Scientist: The target is a putative serine acetyltransferase from Myxococcaceae, possibly just one domain, and the binder is an 88-residue minibinder.
Target: MGPTALTFYRAAKRLQAHPRLANVVATVGDRIHNSHVDTKAVLHPTVELGYGGIGVIIAPGVEIGENSFISQNVSLEPLPGVDGVPRVGRDVYIGVGAQVLGPVVIGDGAKIGANAIVMEDVAPGATVAGIPARELKRQAPPTGT
Starting binder: SKIIKRLFRKLRRLVRKYLESEDKSEKALQKVVKRFQKIIDEFKKVAKRSPKENKKVRKTFIARAAFLAMAIANGMPVSEVEKFLNED

Predicted structure:
């Protein structure tokens, strides 16, 4: 895989015993991708960012589980005045431009719609969308009569 | 300018030697990173003497150095970074 925001993030984490060099690597990665993936965030190695992480903001302390996909221009950040940051489970999809704010948990397998504003926990497997994000109602299958 | 070009050539040679080496142990990585940092420190001293005149050169050096540091931290194959290693 060519150099992405994650390539620079991983390099900076590997170099953390040399914080000045690590910071240079992280800063250049941020500038190239117009992004910020903080080295204190904990991203599973299988996490992918859309278009190499263009426009992505991932705050310190954010956790992202295996096989999750974070689209371009997504923000995972604290809410001002509120302690804590998002925790994202495994197999999660976060759509383009969504903002996940505060100490919320995004359950395994959840799907976050494009440009959604998520400030509350999302149940495993749920799909949420909108501003503010709300769970999309499941359509009844035809078998139910 | 001449001193800065020499420093970057030194940096490229250091990185090439490491990436071509079969020893990718943590000890080997830390050794090459220490030498890398010393070259960066020397560059910073040189750049301080004429900060306005060295602004563009400083920016270019730091960007290129960041790519090389990323390459050694990830243990990238020389073939993936050849362009940055062969600029003279």
């Amino acid at each position: 895989m060519g150099p992405t925001a994650l390539t620079f993030y991983r390099a900076a984490k590997r170099l953390q015993a040399h914080p000045r060099l690590a910071n240079v690597v992280a800063t250049v990665g941020d500038r190239i991708h117009n992004s910020h993936v903080d080295t204190k965030a904990v991203l599973h190695p299988t996490v992918e960012l859309g278009y190499g992480g263009i426009g992505v903001i991932i705050a310190p302390g954010v956790e992202i589980g295996e096989n999750s996909f974070i689209s371009q221009n997504v923000s995972l950040e604290p809410l001002p005045g509120v302690d804590g940051v998002p925790r994202v489970g495994r197999d999660v999809y976060i759509g383009v431009g969504a903002q996940v704010l505060g100490p919320v948990v995004i359950g395994d397998g959840a799907k976050i719609g494009a440009n959604a504003i998520v400030m509350e926990d999302v149940a495993p497997g749920a799909t949420v969308a909108g501003i503010p994000a709300r769970e999309l109602k499941r359509q009844a299958p035809p078998t139910g009569t | 300018s001449k001193i800065i070009k020499r420093l970057f050539r030194k940096l490229r040679r250091l990185v090439r030697k490491y990436l071509e080496s079969e020893d990718k142990s943590e000890k080997a990585l830390q050794k090459v990173v220490k030498r890398f940092q010393k070259i960066i420190d020397e560059f910073k001293k040189v750049a301080k003497r004429s900060p306005k005149e060295n602004k563009k050169v400083r920016k270019t050096f730091i960007a290129r150095a960041a790519f090389l540091a990323m390459a050694i931290a990830n243990g990238m194959p020389v073939s993936e970074v050849e362009k940055f290693l062969n600029e003279d």
Where do they meet?

Colleague: Binder helices 2 and 3 cover a mostly helical target patch, where nonpolar Phe8, Ala11, Leu15, Leu21, Val24 and Val28 lie alongside Arg10, Arg14, His18 and Arg20. Every structure and binding outcome here is computed, not measured.

Scientist: Each round is compared with the reference, the best design so far. Would E26Y, F67Y, A73Q and N74V hurt binding?

Colleague: Yes, badly, by prediction. No reliable complex emerges. The swaps remove binder Glu26's salt bridge to target Arg14, and glutamine may crowd Ala73's spot against target Ala11, Arg14 and Leu15.

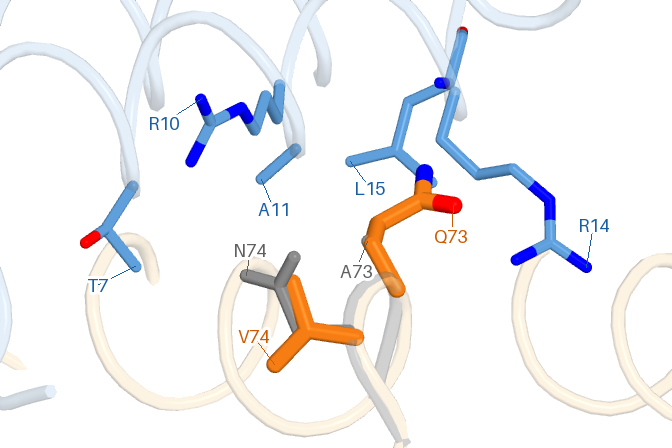
A73Q and N74V overlaid on the earlier pose near target Arg10, Ala11 and Arg14, with old side chains gray, new ones orange and target residues blue. Each close-up shows one of several predicted models, with close polar atoms joined by dashes; the discussion ignores those that don't recur across predictions.

Scientist: Would E26H with F67A tighten or loosen the grip?

Colleague: Loosen it greatly, the prediction says, leaving the placement uncertain. Histidine is a poor partner for target Arg14, and alanine lacks the ring that meets target Phe8. Either could matter.

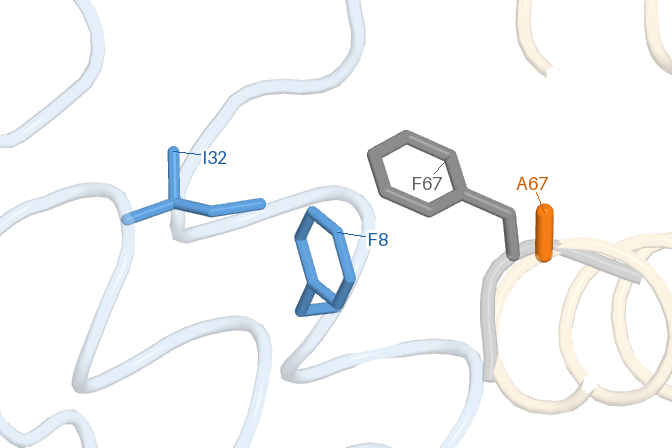
F67A beside target Phe8 and Ile32.

Scientist: True or false: E26M, K44R, F67M and A73G make a weaker binder.

Colleague: True, much weaker in prediction, with no dependable pose. Binder position 44 stays positive beside target Arg20, the acid at 26 goes, and glycine may destabilize helix 3.

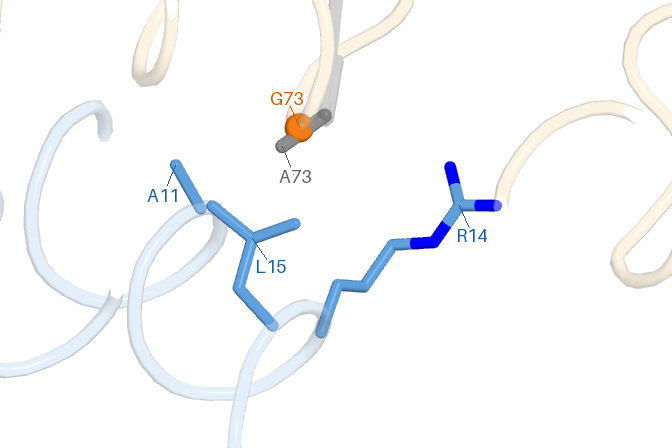
A73G near target Ala11, Arg14 and Leu15.

Scientist: With Q30T and F67W, does it hold on as well?

Colleague: About as well, by prediction, so the reference stays. Binder Thr30 rests against target His18 instead of hydrogen-bonding to it, and Trp67 meets target Pro3 rather than Phe8. Contacts rearrange without evident gain.

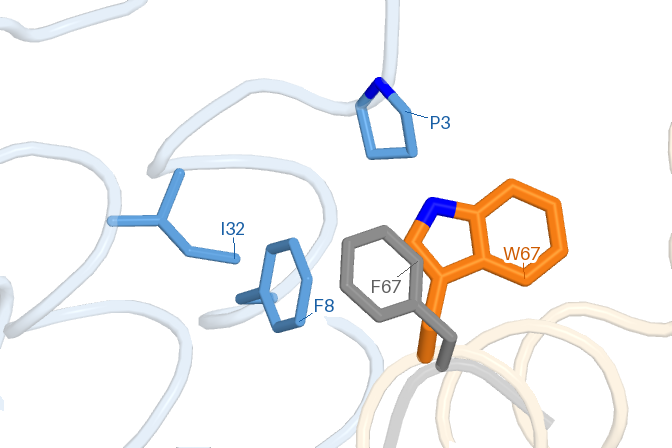
F67W with target Pro3, Phe8 and Ile32.

Scientist: How do F36W, K44P, I62A and A66L alter the interaction?

Colleague: It's predicted to diminish sharply, with no trustworthy arrangement. Binder Phe36 already touches target Leu21, and Ala66 touches target Val24 and Val28, so larger replacements may not fit. Proline could also disrupt helix 2.

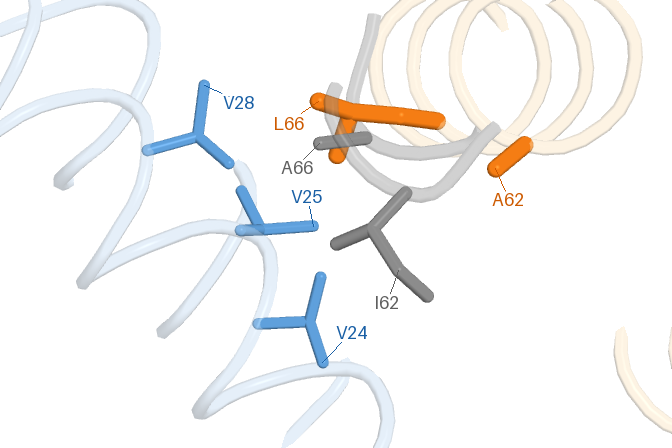
A66L and I62A near target Val24, Val25 and Val28.

Scientist: Would V33N with D41E hurt?

Colleague: Yes, it's predicted to hurt greatly, and the docking is unresolved. Binder Val33 lies against target Leu15 and His18, where polar asparagine may be costly to bury. D41E keeps the charge facing target Arg20.

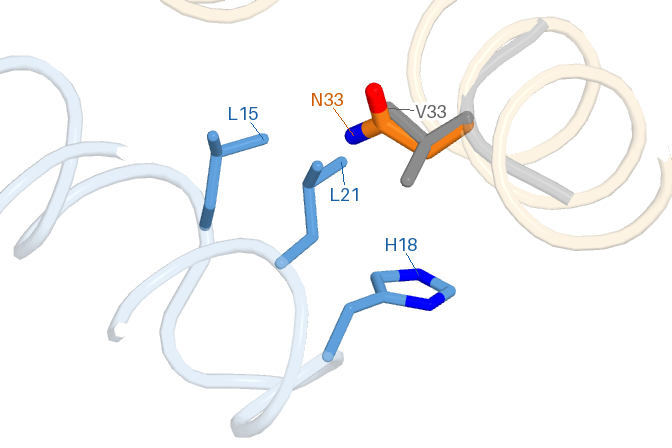
V33N overlaid on the earlier pose near target Leu15, His18 and Leu21.

Scientist: Do L29V, F36Y, D41P and A69I tighten or loosen it?

Colleague: They're expected to loosen it drastically, with no clear binding mode. Binder residues 36 and 69 both grow against target Leu21, while proline removes Asp41's salt bridge and probably distorts its helix.

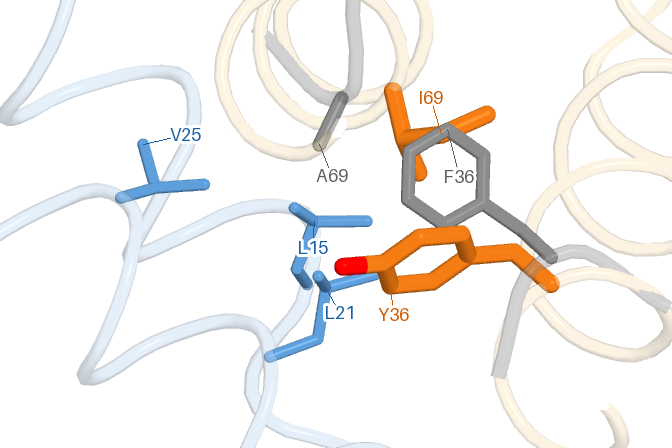
F36Y and A69I overlaid on the earlier pose near target Leu15, Leu21 and Val25.

Scientist: True or false: Q30R with D41E weakens binding.

Colleague: False; predicted binding hardly shifts, and the reference stands. The hydrogen bond to target His18 and salt bridge to target Arg20 both vanish, so they seem dispensable here. That also makes V33N the likelier culprit earlier.

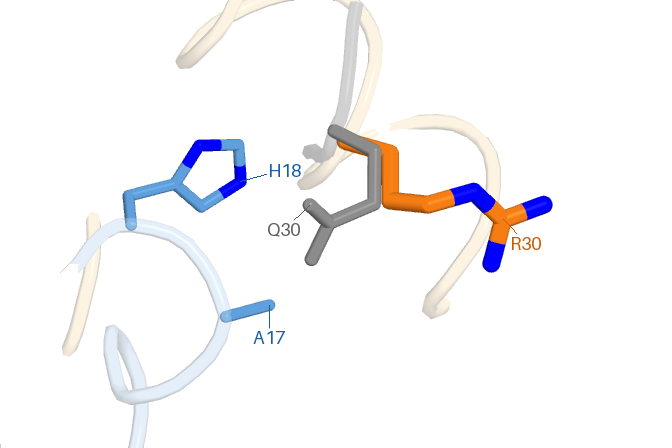
Q30R near target Ala17 and His18.

Scientist: Does it hold as well with F36E, Q37N, A63I and F67G?

Colleague: No, far less well in the model, which can't place it reliably. The binder loses the rings that meet target Leu21 and Phe8, plausibly stripping away much of its nonpolar contact.

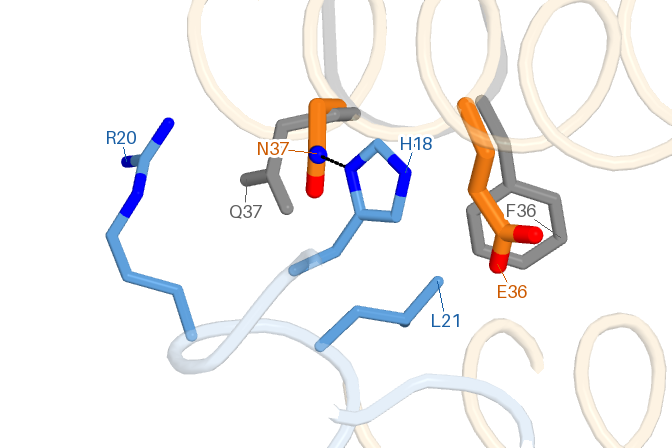
Q37N and F36E near target His18, Arg20 and Leu21.

Scientist: What do F36R and Q37L do to the interaction?

Colleague: They're predicted to weaken it severely, and no convincing complex forms. Binder Gln37 makes little contact, so I suspect Arg36, which brings a charge to target Leu21's greasy surface.

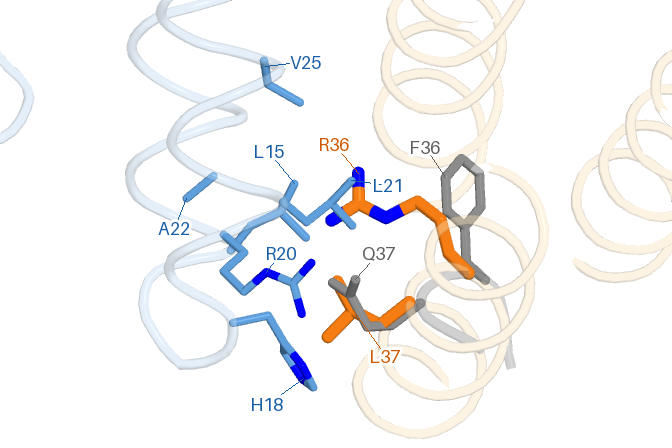
Q37L and F36R overlaid on the earlier pose near target His18, Arg20 and Leu21.

Scientist: Would L29N with A66M hurt?

Colleague: Yes, heavily, by prediction, with the pose in doubt. Asparagine may poorly replace binder Leu29 against target Arg14, and methionine may overfill the space by target Val24 and Val28.

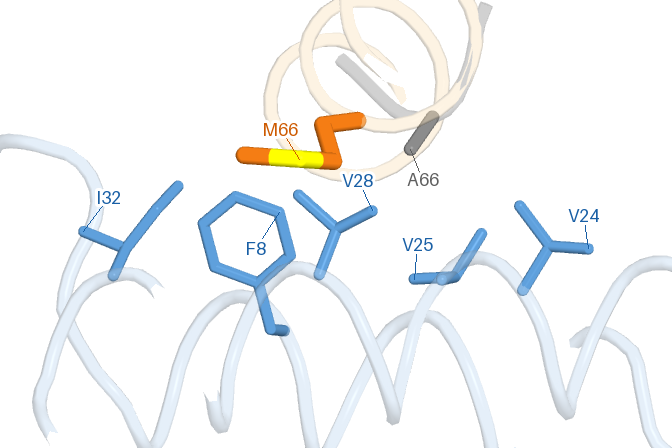
A66M overlaid on the earlier pose near target Val24, Val25 and Val28.

Scientist: Tighter or looser with L29I and A73P?

Colleague: Far looser, the model suggests, and it finds no credible fit. Isoleucine is a modest change, but proline could bend helix 3 just where binder Ala73's backbone hydrogen-bonds to target Arg14.

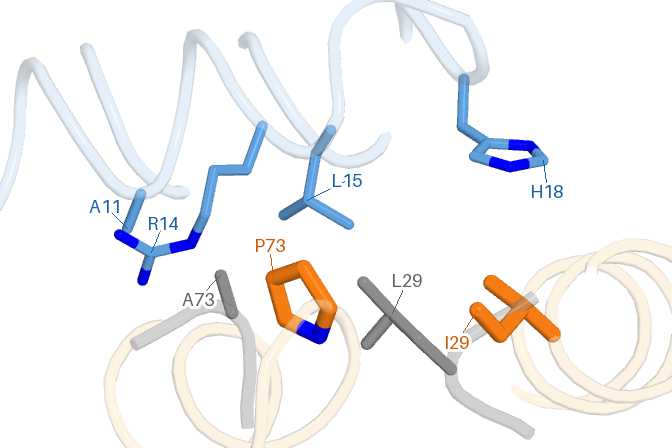
A73P and L29I near target Ala11, Arg14 and Leu15.

Scientist: True or false: L29F, Q37N, M70V and N74E weaken binding.

Colleague: False, predicted binding strengthens, and all four enter the new reference. Binder Glu74 touches target Thr7 and forms a salt bridge with Arg10, both of which asparagine only grazed. Binder Phe29 reaches target Leu15 as well as Arg14, and Asn37 meets target Leu21. The smaller Val70 keeps target Phe8 and Ala11 but gives up Pro3 and Thr7. Charge pairing and a broader nonpolar contact plausibly help, but no swap is isolated.

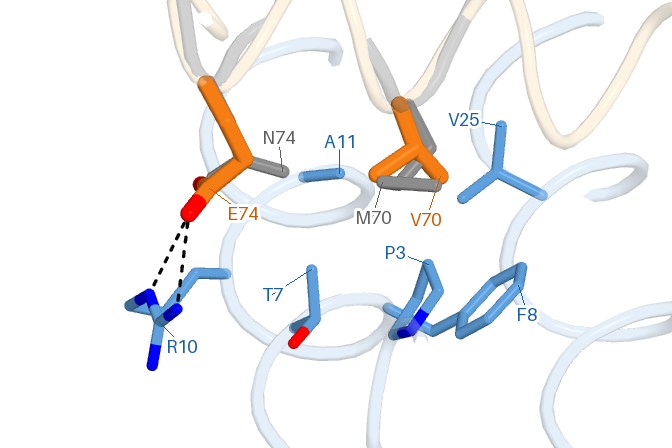
M70V and N74E near target Thr7, Phe8, Arg10 and Ala11.

Scientist: Does that design hold as well with V33M and D41W?

Colleague: No, it's predicted to hold less well. Binder Met33 adds target Leu21, but Ala69 loses that residue and Ala73 loses target Leu15, as though the bulk displaces helix 3. Trp41 lies against target Arg20 but cannot form a salt bridge.

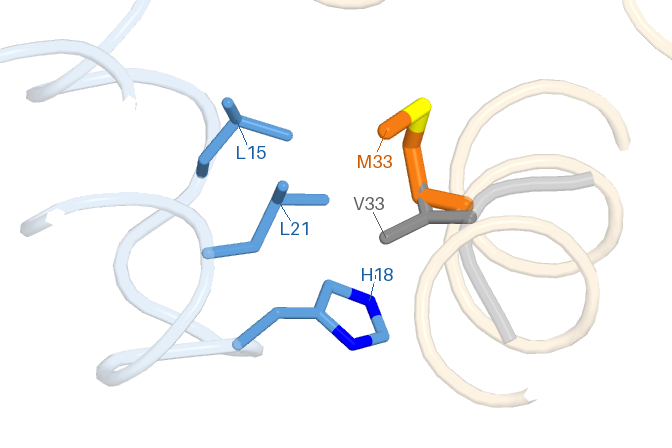
V33M with target Leu15, His18 and Leu21.

Scientist: How do Q30L and E74D alter the interaction?

Colleague: The modelled interaction weakens. The shorter binder Asp74 keeps the salt bridge to target Arg10 but loses close contact with Thr7 and Arg10, so reach may matter alongside charge. Leucine also forfeits the hydrogen bond to target His18.

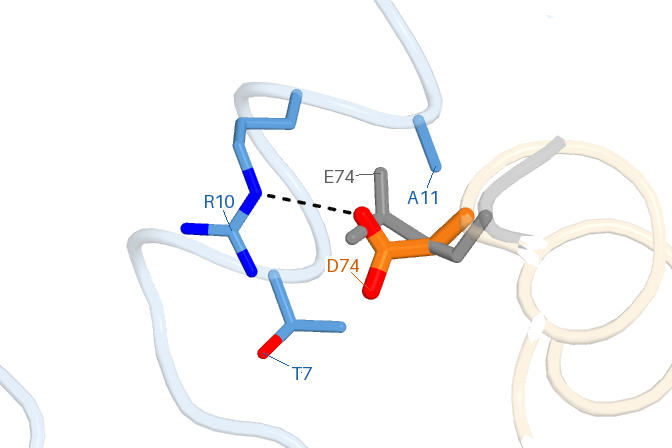
E74D near target Thr7, Arg10 and Ala11.

Scientist: Would E26Y, D41E, F67M and A69G hurt?

Colleague: Yes, greatly, by prediction. Binder Tyr26 loses target Arg14, Met67 loses target Ile32, which Phe67 reaches in this reference, and Gly69 loses target Leu21. Salt bridges from binder Glu41 to target Arg20 and Glu74 to target Arg14 apparently can't compensate.

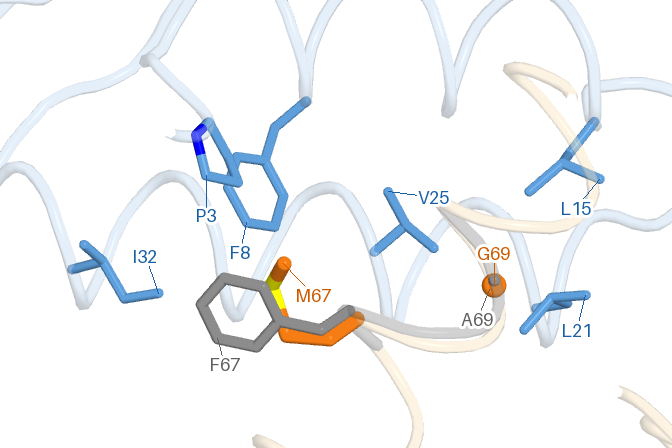
F67M and A69G near target Phe8, Leu21 and Ile32.

Scientist: Do Q30R, F36V, I62T and F67D tighten or loosen the grip?

Colleague: Loosen it greatly, by prediction, leaving no settled pose. Binder Asp67 would put a charge among target Pro3, Phe8 and Ile32, and Val36 may fall short of target Leu21.

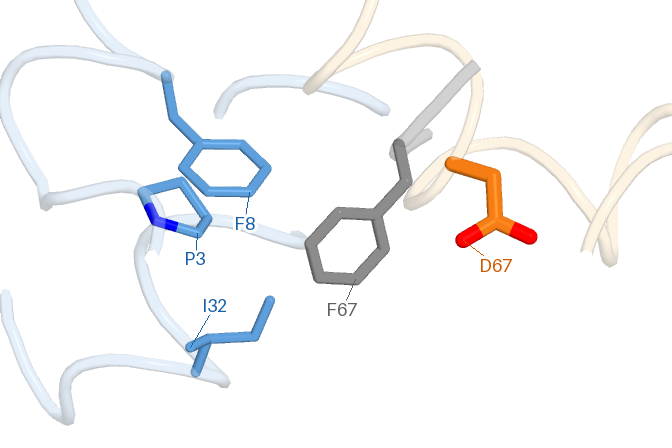
F67D near target Pro3, Phe8 and Ile32.

Scientist: True or false: Q30M, I62A, A66E and E74R weaken binding.

Colleague: True, the predicted loss is large and the placement unreliable. Binder Arg74 would likely repel target Arg10, and Glu66 brings a charge against target Val28.

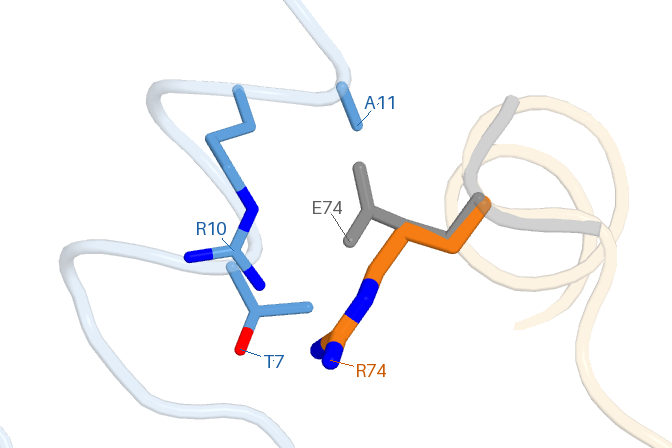
E74R overlaid on the earlier pose near target Thr7, Arg10 and Ala11.

Scientist: With K44F and A63R, does it hold as well?

Colleague: Yes, even better in prediction, so both join the reference. Binder Lys44 has a like charge close to target Arg20; phenylalanine removes that and lies against Arg20 and Val24. Binder Ile40 and Ile62 gain contacts there too, though Gln30's hydrogen bond and some contacts with target Leu15 and Leu21 disappear. Arg63 only skims target Val28, so K44F is the likelier cause, though untested alone.

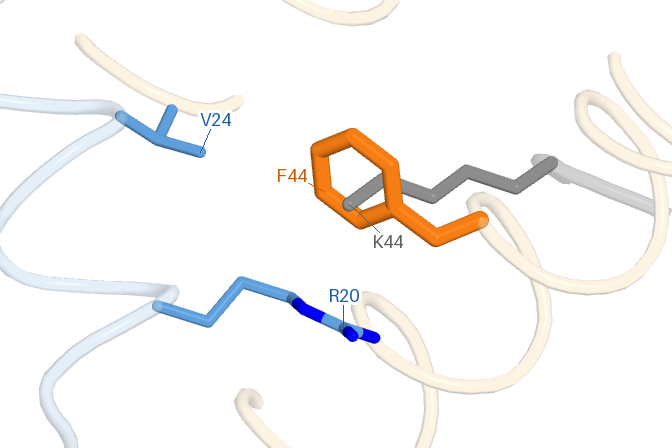
K44F with target Arg20 and Val24.

Scientist: Which design is best overall?

Colleague: The one carrying L29F, Q37N, K44F, A63R, M70V and N74E, with a confidently modelled interface and far better predicted binding than the start.
Final binder: SKIIKRLFRKLRRLVRKYLESEDKSEKAFQKVVKRFNKIIDEFFKVAKRSPKENKKVRKTFIRRAAFLAVAIAEGMPVSEVEKFLNED

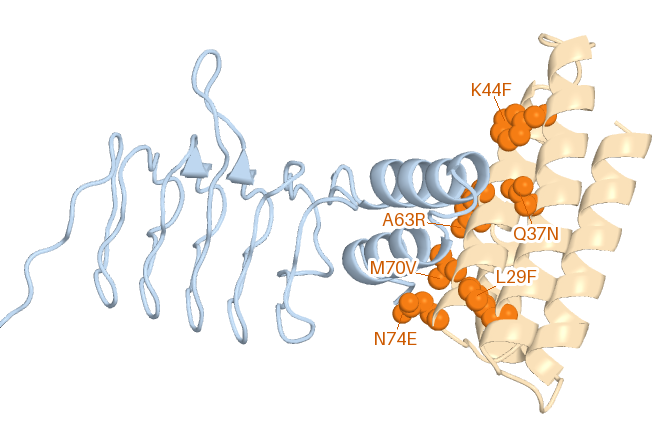
The final complex, with the target pale blue, the binder pale orange and side chains changed from the start as orange spheres.

Scientist: So what does this target want?

Colleague: The predictions favor a nonpolar center: binder Phe36 on target Leu21, Phe67 on target Pro3, Phe8 and Ile32, valines at 33 and 70, and alanines at 66, 69 and 73. Around it, they favor acids and rings against the target's arginines: Glu74 for Arg10, Glu26 and Phe29 for Arg14, and Phe44 for Arg20, where Asp41's salt bridge seems less essential. Binder position 30 looks flexible. Since swaps come in groups, individual preferences are inferences, but the predictions argue against buried polar or charged groups, positive charges facing those arginines, bulk at the alanine positions, and proline or glycine in the contact helices.